# Edits to a minibinder for cytochrome c oxidase assembly factor 6 homolog

The target was cytochrome c oxidase assembly factor 6 homolog, from Amniota.

Target sequence: MTLSSRQRRREPGRRRARGQFAGMAAPSMKERQACWGARDEYWKCLDEKAEDASQCEQLRSAFESRCPQQWIKYFDKRRDYLKFKEKFEAGQFQPSKTTAQS

Starting minibinder sequence: DDEEIKLLERQLALLFLLKELLFQLVDQLMSGDYDPEDQEEIIEEIHEVIDEIKDMKKEIMHDIKKAKHHGGNKPLKKIIEIILKFIKKQ

This is the structural model for those sequences.
């Protein structure tokens, strides 16, 4: 219930990276935006292709090349959480769980 | 009864996943040598997950209260106890 409204307030692709460390010599803000952006493109592809990762391999490769490994692990787990939560919010939490057991 | 147990089990699973996400972010922050911009990003995500955990705990406590009000069989009381123990840890 309240979880959905909280997520809508945060824009995942372009969060509060604005200006806190402006003036650093390295382009680390650009690198952060590249990783999160590549994640967003990959996730968008998964949404459009009904979670068929085989149709999103180029975007997966871009995501893996732009993000540190620990962020990749985190984002994969977070997507699993978000997909579970989405089904729970829709009131249809169980259909894929039962199928996964056989 | 069985539907209430299933609801609470699913909510516990969601809370467990959120806690795993939090632990992974904390481990990431503590095991890495990050510049301040990367650290800030990790910390912001930690705050986000902490807030998500707080919201989920509130929803779970509401549902536990409703389940206790209907009376409970032993399996329902057991899952409630597991959840309350889990919530107490964080």
């Amino acid at each position: 219930m309240t979880l959905s409204s909280r997520q809508r307030r945060r824009e995942p692709g372009r969060r509060r990276a604005r200006g806190q460390f402006a003036g650093m010599a390295a382009p680390s803000m650009k690198e952060r935006q590249a990783c999160w952006g590549a994640r967003d493109e990959y996730w968008k592809c998964l949404d459009e292709k009904a979670e068929d990762a085989s149709q999103c391999e180029q975007l997966r490769s871009a995501f893996e090349s732009r993000c540190p490994q620990q962020w990749i692990k985190y984002f994969d787990k977070r997507r699993d959480y978000l997909k579970f939560k989405e089904k729970f919010e829709a009131g249809q939490f169980q259909p894929s769980k039962t199928t996964a057991q056989s | 009864d069985d539907e209430e147990i299933k609801l609470l089990e699913r909510q516990l699973a969601l809370l467990f996943l959120l806690k795993e996400l939090l632990f992974q972010l904390v481990d990431q922050l503590m095991s890495g040598d990050y510049d301040p911009e990367d650290q800030e990003e990790i910390i912001e995500e930690i705050h986000e997950v902490i807030d998500e955990i707080k919201d989920m705990k509130k929803e779970i406590m509401h549902d536990i209260k409703k389940a206790k009000h209907h009376g409970g069989n032993k399996p329902l009381k057991k899952i409630i106890e597991i959840i309350l123990k889990f919530i107490k840890k964080q």

All structures and binding outcomes described here were predicted by computation, and none was measured experimentally.

## 1. Positions 38 and 44

This mutant changed D to I at position 38 and E to K at position 44, both in the binder's second helix, where neither original residue made lasting target contact. It was predicted to bind far worse and was discarded. I38 met target M29 and R32, while K44 stayed free. The binder shifted, and its E41 and E45 lost their packing against target W71. Removing acidic residues may have disfavored a surface bearing arginines, though the edits were not separated.

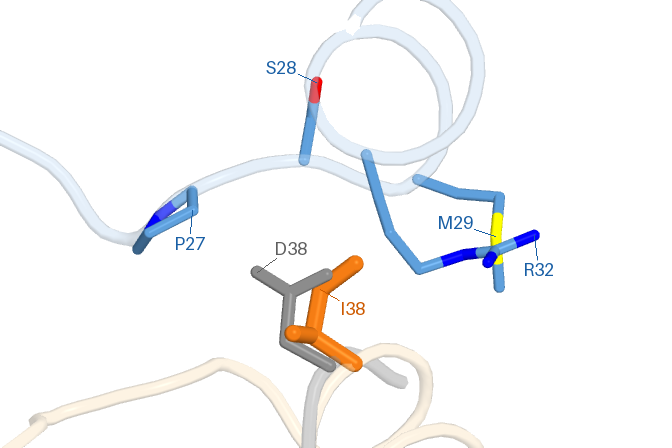
D to I at binder position 38 near target P27, S28, M29 and R32, with the old side chain gray, the new one orange and target residues blue. Here and below, any dashes link polar atoms that lie close in one sampled model; the text follows the consensus of the predictions, so the two can differ.

## 2. Positions 17 and 41

The edits were L to K at position 17 and E to M at position 41. In the first helix, L17 had rested against target Y81 and F84. In the second, E41 had formed a salt bridge with target R32, hydrogen-bonded to W36 and touched W71.

Computed binding went up, and this mutant became the parent sequence. K17 kept the aromatic contacts and added a salt bridge to target D80. M41 lay against target R32 and W36, while binder D38 took over the pairing with R32. Either lysine's long, charge-tipped chain or methionine's flexible, nonpolar one could have supplied the gain.

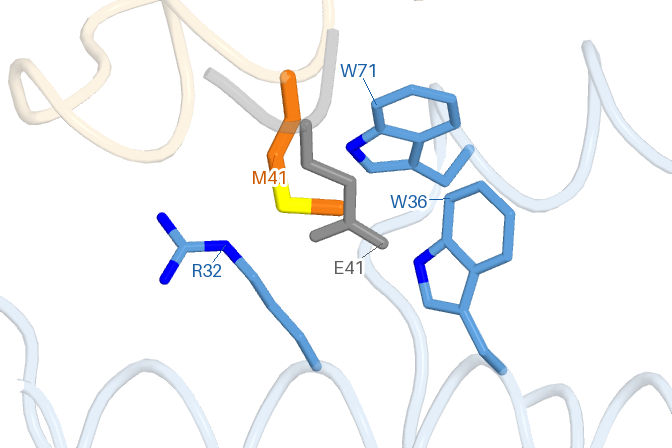
E to M at binder position 41, with target R32, W36 and W71.

## 3. Positions 21 and 34

Here L to I at position 21 accompanied Y to W at position 34. L21 had nestled among target Y74, K77, R78 and Y81, while Y34, in a loop, had only grazed target Q70. The mutant was expected to be a weaker binder and was dropped. I21 kept the same neighbors, and W34 found no regular partner. Despite new contacts elsewhere, binder L25 lost target W71, and binder E45 lost its salt bridge to target R78. Isoleucine's branching near the backbone may have disturbed the fit, although W34 could also have contributed.

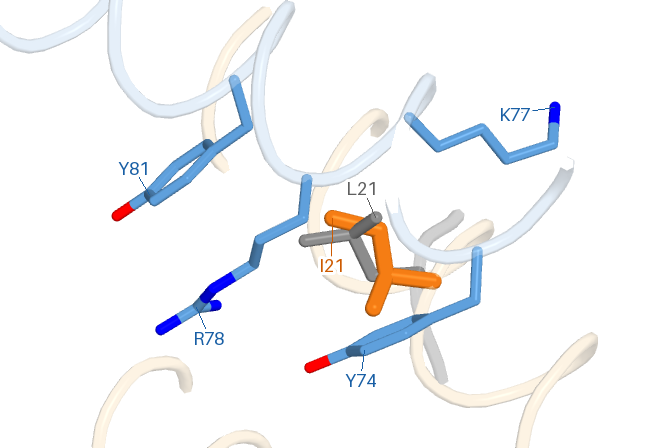
L to I at binder position 21, with target Y74, K77, R78 and Y81.

## 4. Position 28

The single edit was Q to T at position 28, where the first-helix glutamine had touched target Q70 and W71. Computed binding went down, so the parent sequence stayed. T28 reached only Q70, suggesting that a short, branched side chain spanned this gap less well.

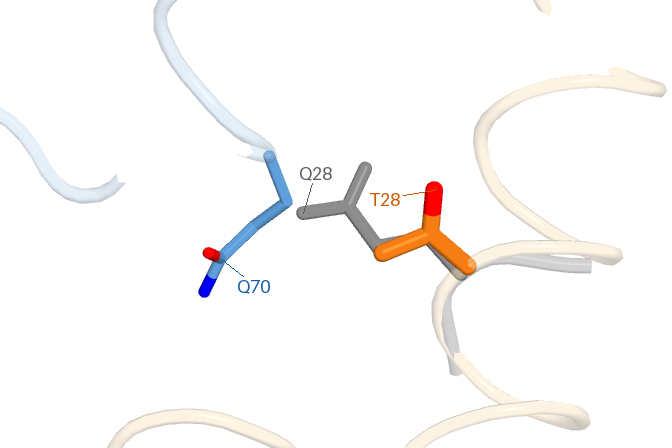
Q to T at binder position 28, with target Q70.

## 5. Positions 17 and 36

This mutant combined K to E at position 17 with P to L at position 36. K17 had paired with target D80 and leaned on Y81 and F84, whereas P36, in the second helix, had no persistent partner. Binding was predicted to be worse, and neither edit was kept. The binder docked differently, with E17 touching only target K77 and L36 unengaged. Repulsion between E17 and target D80 was a plausible cause, but losing the proline could also have altered the helix.

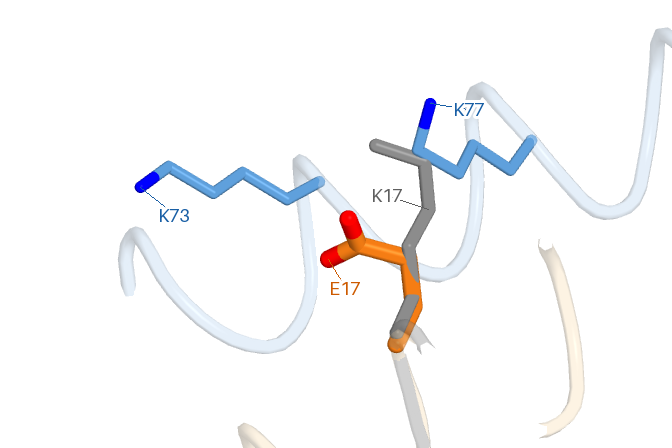
K to E at binder position 17, with target K73 and K77.

## 6. Positions 25 and 41

The edits were L to I at position 25, which had contacted target W71 and Y74, and M to F at position 41, which had contacted target R32 and W36. A weaker binder was expected, and the parent sequence was retained. Both replacements kept those partners, but binder E45 lost contact with target W71. The less flexible side chains may have fitted poorly around the target's tryptophans, though neither was tested alone.

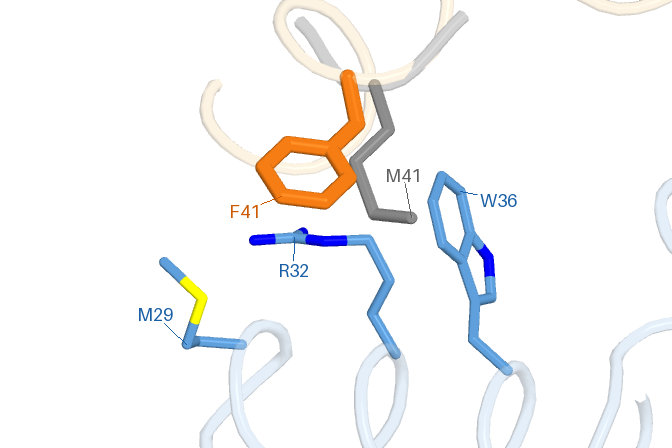
M to F at binder position 41, with target M29, R32 and W36.

## 7. Positions 10 and 37

This mutant carried R to F at position 10 and E to I at position 37. R10, in the first helix, had touched target F88. E37, in the second, had hydrogen-bonded to target S28 and held R32 through a salt bridge and a backbone hydrogen bond.

The mutant was predicted to bind better and became the parent sequence. F10 met target F84 and F88, I37 rested against target S28 and R32, and binder D38 gained a hydrogen bond to target W71. Nonpolar packing at either site, or the new hydrogen bond, may have outweighed the lost polar interactions.

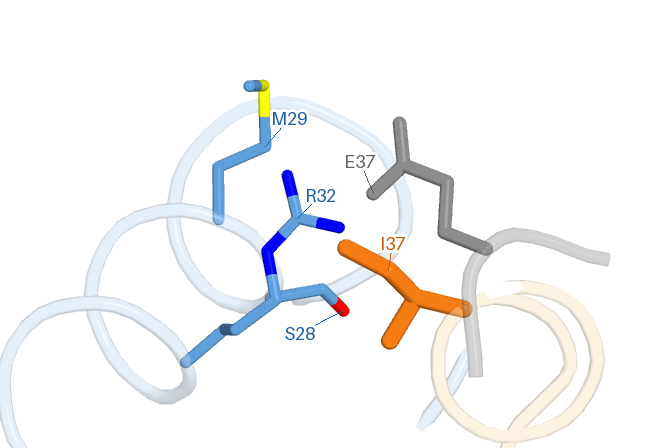
E to I at binder position 37, with target S28, M29 and R32.

## 8. Positions 3 and 49

E to K at position 3 was paired with V to F at position 49. E3 had brushed target Q92, and V49, in the second helix, had lightly touched target Y74 and R78. Computed binding fell sharply, and both edits were discarded. K3 had no regular partner, while F49 pressed against Y74 and R78. The binder moved, bringing its E52 to target Y81 and K85 but breaking the hydrogen bond between its D38 and target W71. The bulky ring may have wedged the surfaces out of register, although the charge reversal could also have mattered.

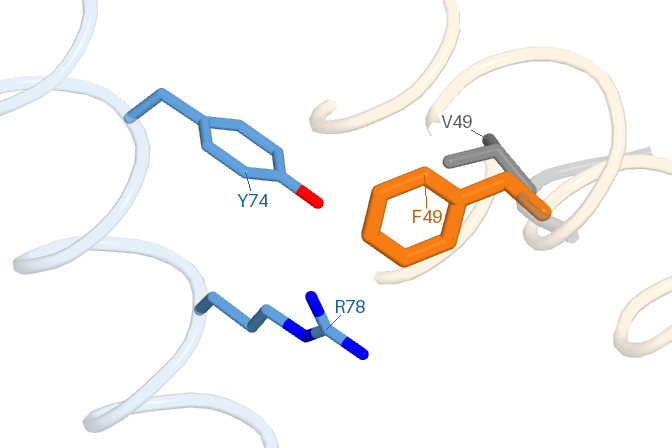
V to F at binder position 49, with target Y74 and R78.

## 9. Position 10

The edit was F to S at position 10, replacing a ring that had lain against target F84 and F88. This mutant was expected to be a stronger binder and became the parent sequence. S10 touched only F88, so the contacts did not explain the gain. The ring was evidently dispensable, hinting that I37 had mattered more in mutant 7.

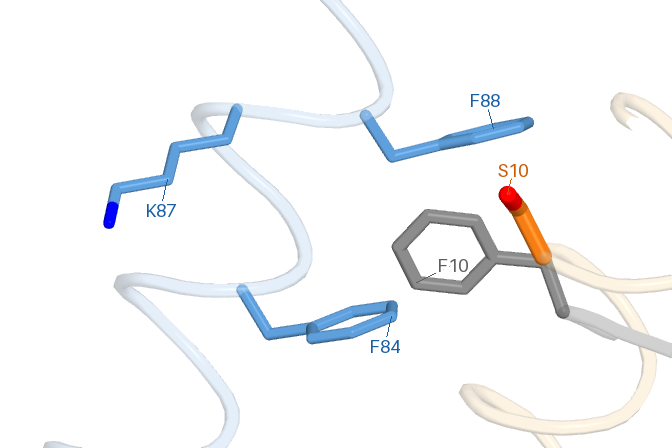
F to S at binder position 10, with target F84, K87 and F88.

## 10. Position 28

This mutant changed Q to M at position 28, where glutamine now touched only target Q70. Computed binding was essentially unchanged, and the edit was not kept. M28 reached both Q70 and W71, but binder D38 lost its hydrogen bond to W71 and binder M41 lost its contact with that ring. The gain and losses may have canceled. Taken with the threonine result, this suggested that length mattered more here than polarity.

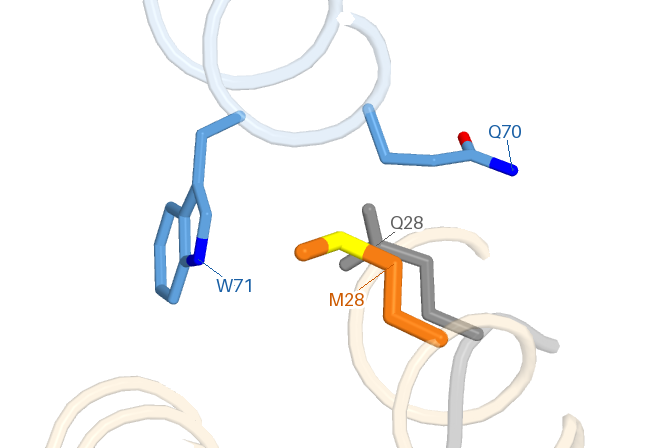
Q to M at binder position 28, with target Q70 and W71.

## 11. Position 59

The edit was E to Q at position 59, a second-helix site without sustained target contact. The mutant was predicted to bind about as well as the parent sequence, which remained in place. Q59 was also unengaged, though binder I37 newly touched target P27. This charge probably lay too far from the target to matter.

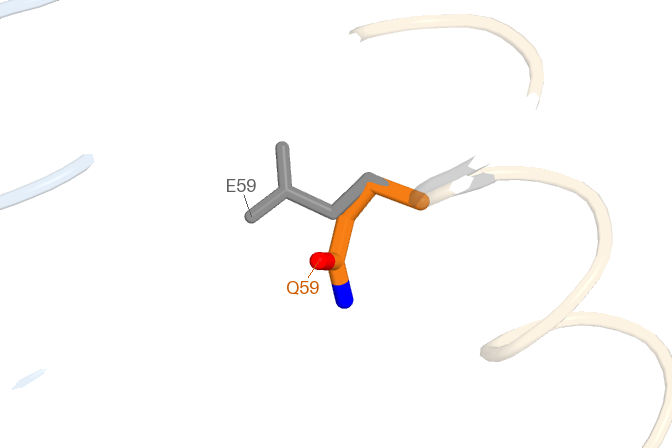
E to Q at binder position 59, with no target residue near enough to show.

## 12. Positions 14 and 38

Here the edits were L to Q at position 14 and D to Y at position 38. L14, in the first helix, had sat among target Y81, F84, K85 and F88. D38 had formed a salt bridge with target R32 and a hydrogen bond with W71. Computed binding went down, and the mutant was dropped. The binder adopted another arrangement in which neither new residue held the target. Losing either the hydrophobic anchor or the acidic one could have been responsible.

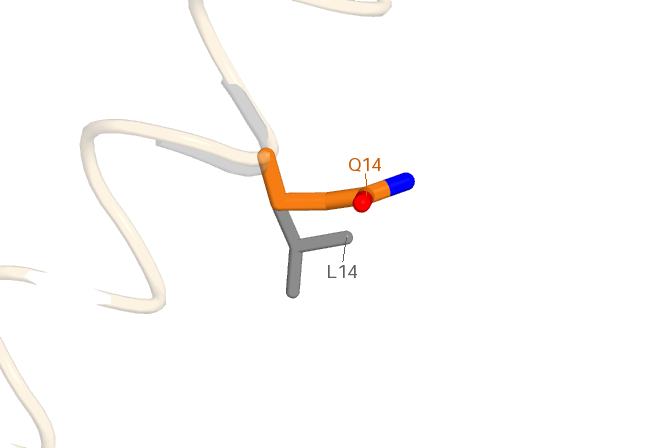
L to Q at binder position 14, with no target residue close enough to appear.

## 13. Positions 37 and 48

This mutant combined I to A at position 37 with E to K at position 48. I37 had touched target S28 and R32, while E48, in the same helix, had no stable partner. Predicted binding hardly changed, so the parent sequence stayed. The binder shifted, with A37 meeting target P27 and making a backbone hydrogen bond to R32. K48 approached the like-charged target R78. A large side chain therefore seemed unnecessary at position 37, although opposing effects could have been hidden.

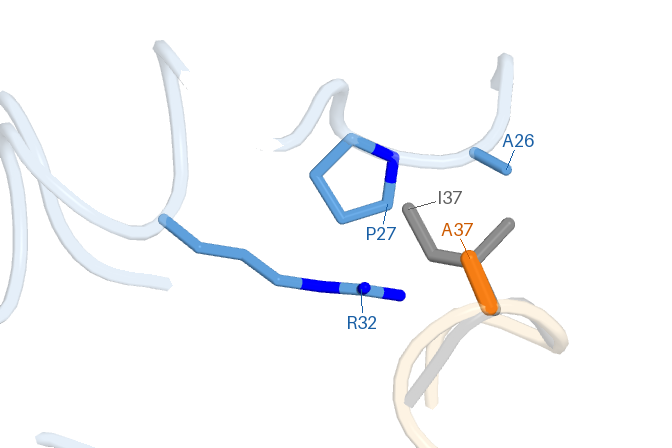
I to A at binder position 37, with target A26, P27 and R32.

## 14. Position 42

The sole edit was I to E at position 42, where the second-helix isoleucine had rested on target W71. The mutant was expected to be a far weaker binder and was discarded. It could not be placed reliably on the target, so its contacts were unknown. Burying a carboxylate against the tryptophan ring would probably have been costly.

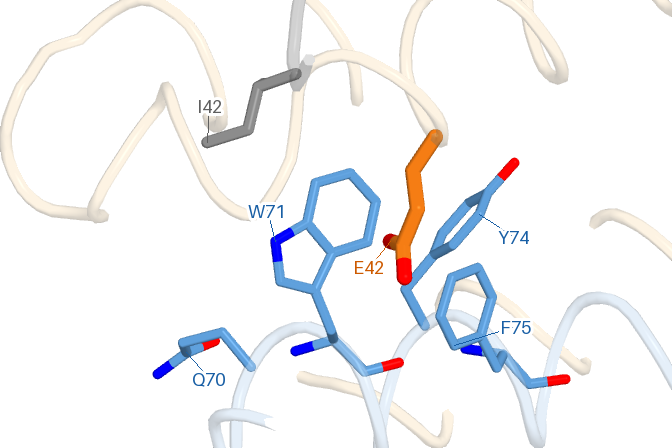
I to E at binder position 42, with target Q70, W71, Y74 and F75.

## 15. Position 6

The edit was K to L at position 6, where the first-helix lysine had made no consistent target contact. Computed binding held steady, and the edit was not adopted. L6 only skimmed target F93, probably burying too little surface to help.

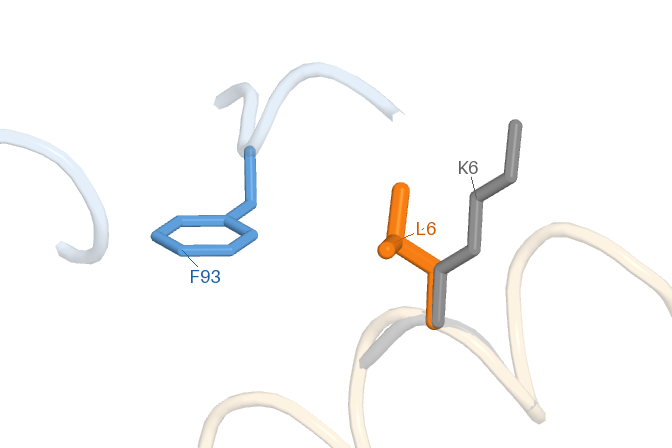
K to L at binder position 6, with target F93.

## 16. Positions 7 and 11

L to K at position 7 came with Q to E at position 11, both first-helix sites touching target F88. The mutant was expected to be an equally strong binder, and the parent sequence was kept. Both new residues still met F88. As the binder shifted, its E3, K7 and S10 reached target F93, and S10 hydrogen-bonded to the backbone of target Q94. This edge seemed exposed enough to tolerate charges, but the added contacts brought no predicted benefit.

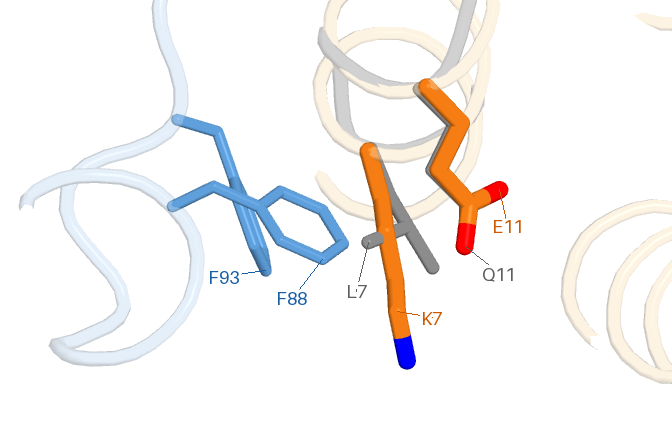
L to K at binder position 7 and Q to E at position 11, with target F88 and F93.

## 17. Positions 17 and 21

The edits were K to L at position 17, restoring the starting residue, and L to I at position 21. K17 had lain against target Y81 and F84, and L21 among target Y74, K77, R78 and Y81. The mutant was predicted to bind much worse and was not kept. Both residues retained their neighbors, but the salt bridge between binder E45 and target R78 broke, as in mutant 3. That repetition implicated the shared I21, while losing the lysine may have deepened the decline.

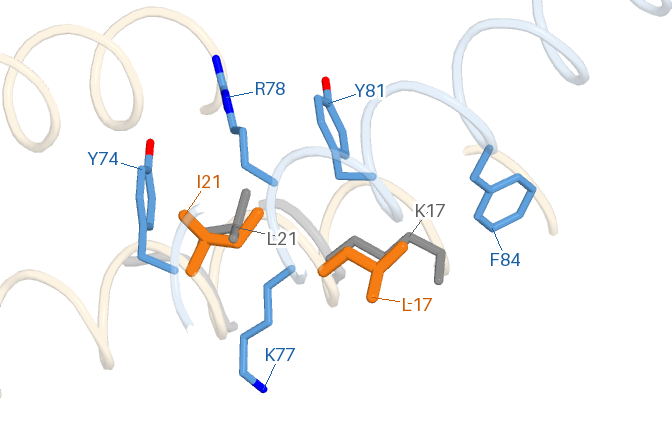
L to I at binder position 21 and K to L at position 17, with target Y74, K77, R78, Y81 and F84.

## Best design and the target's preferences

Mutant 9 was the best design, differing from the start by S10, K17, I37 and M41. It was predicted to bind far better than the starting sequence, with a confidently modelled interface.

Final sequence: DDEEIKLLESQLALLFKLKELLFQLVDQLMSGDYDPIDQEMIIEEIHEVIDEIKDMKKEIMHDIKKAKHHGGNKPLKKIIEIILKFIKKQ

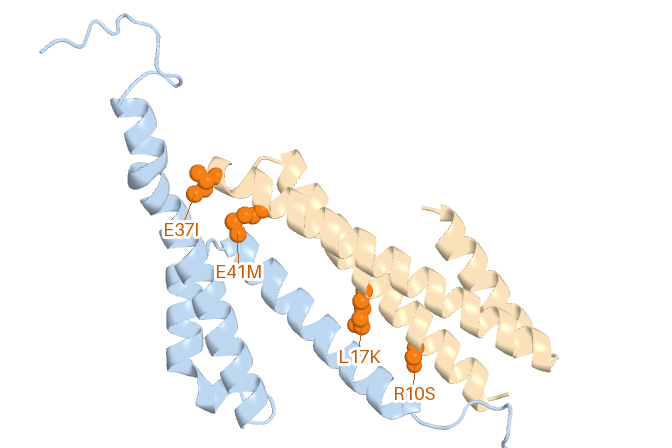
The final complex, with the target pale blue, the binder pale orange and side chains that differ from the start as orange spheres.

Along the binder's first helix, the predictions favored leucines at positions 14, 21 and 25 against the target's aromatic stripe of Y74, Y81, F84 and F88. They also favored lysine at 17, although its salt bridge to target D80 did not persist, serine over phenylalanine at 10, and a long side chain at 28.

On the second helix, they favored nonpolar M41 and I42 against target W71, flanked by acidic residues: binder D38 for target R32, and binder E45 and E52 for target R78. Isoleucine and alanine both appeared acceptable at 37, while positions 6, 7, 11 and 59 tolerated the edits tried.

Single edits argued against a charge at binder position 42 and threonine at 28. Less certainly, paired edits argued against isoleucine at 21 or 25, phenylalanine at 41 or 49, a polar residue at 14, an acid at 17 and the loss of D38. Overall, the predictions favored preserving the fit around target W71 and R78 over adding contacts at the edges.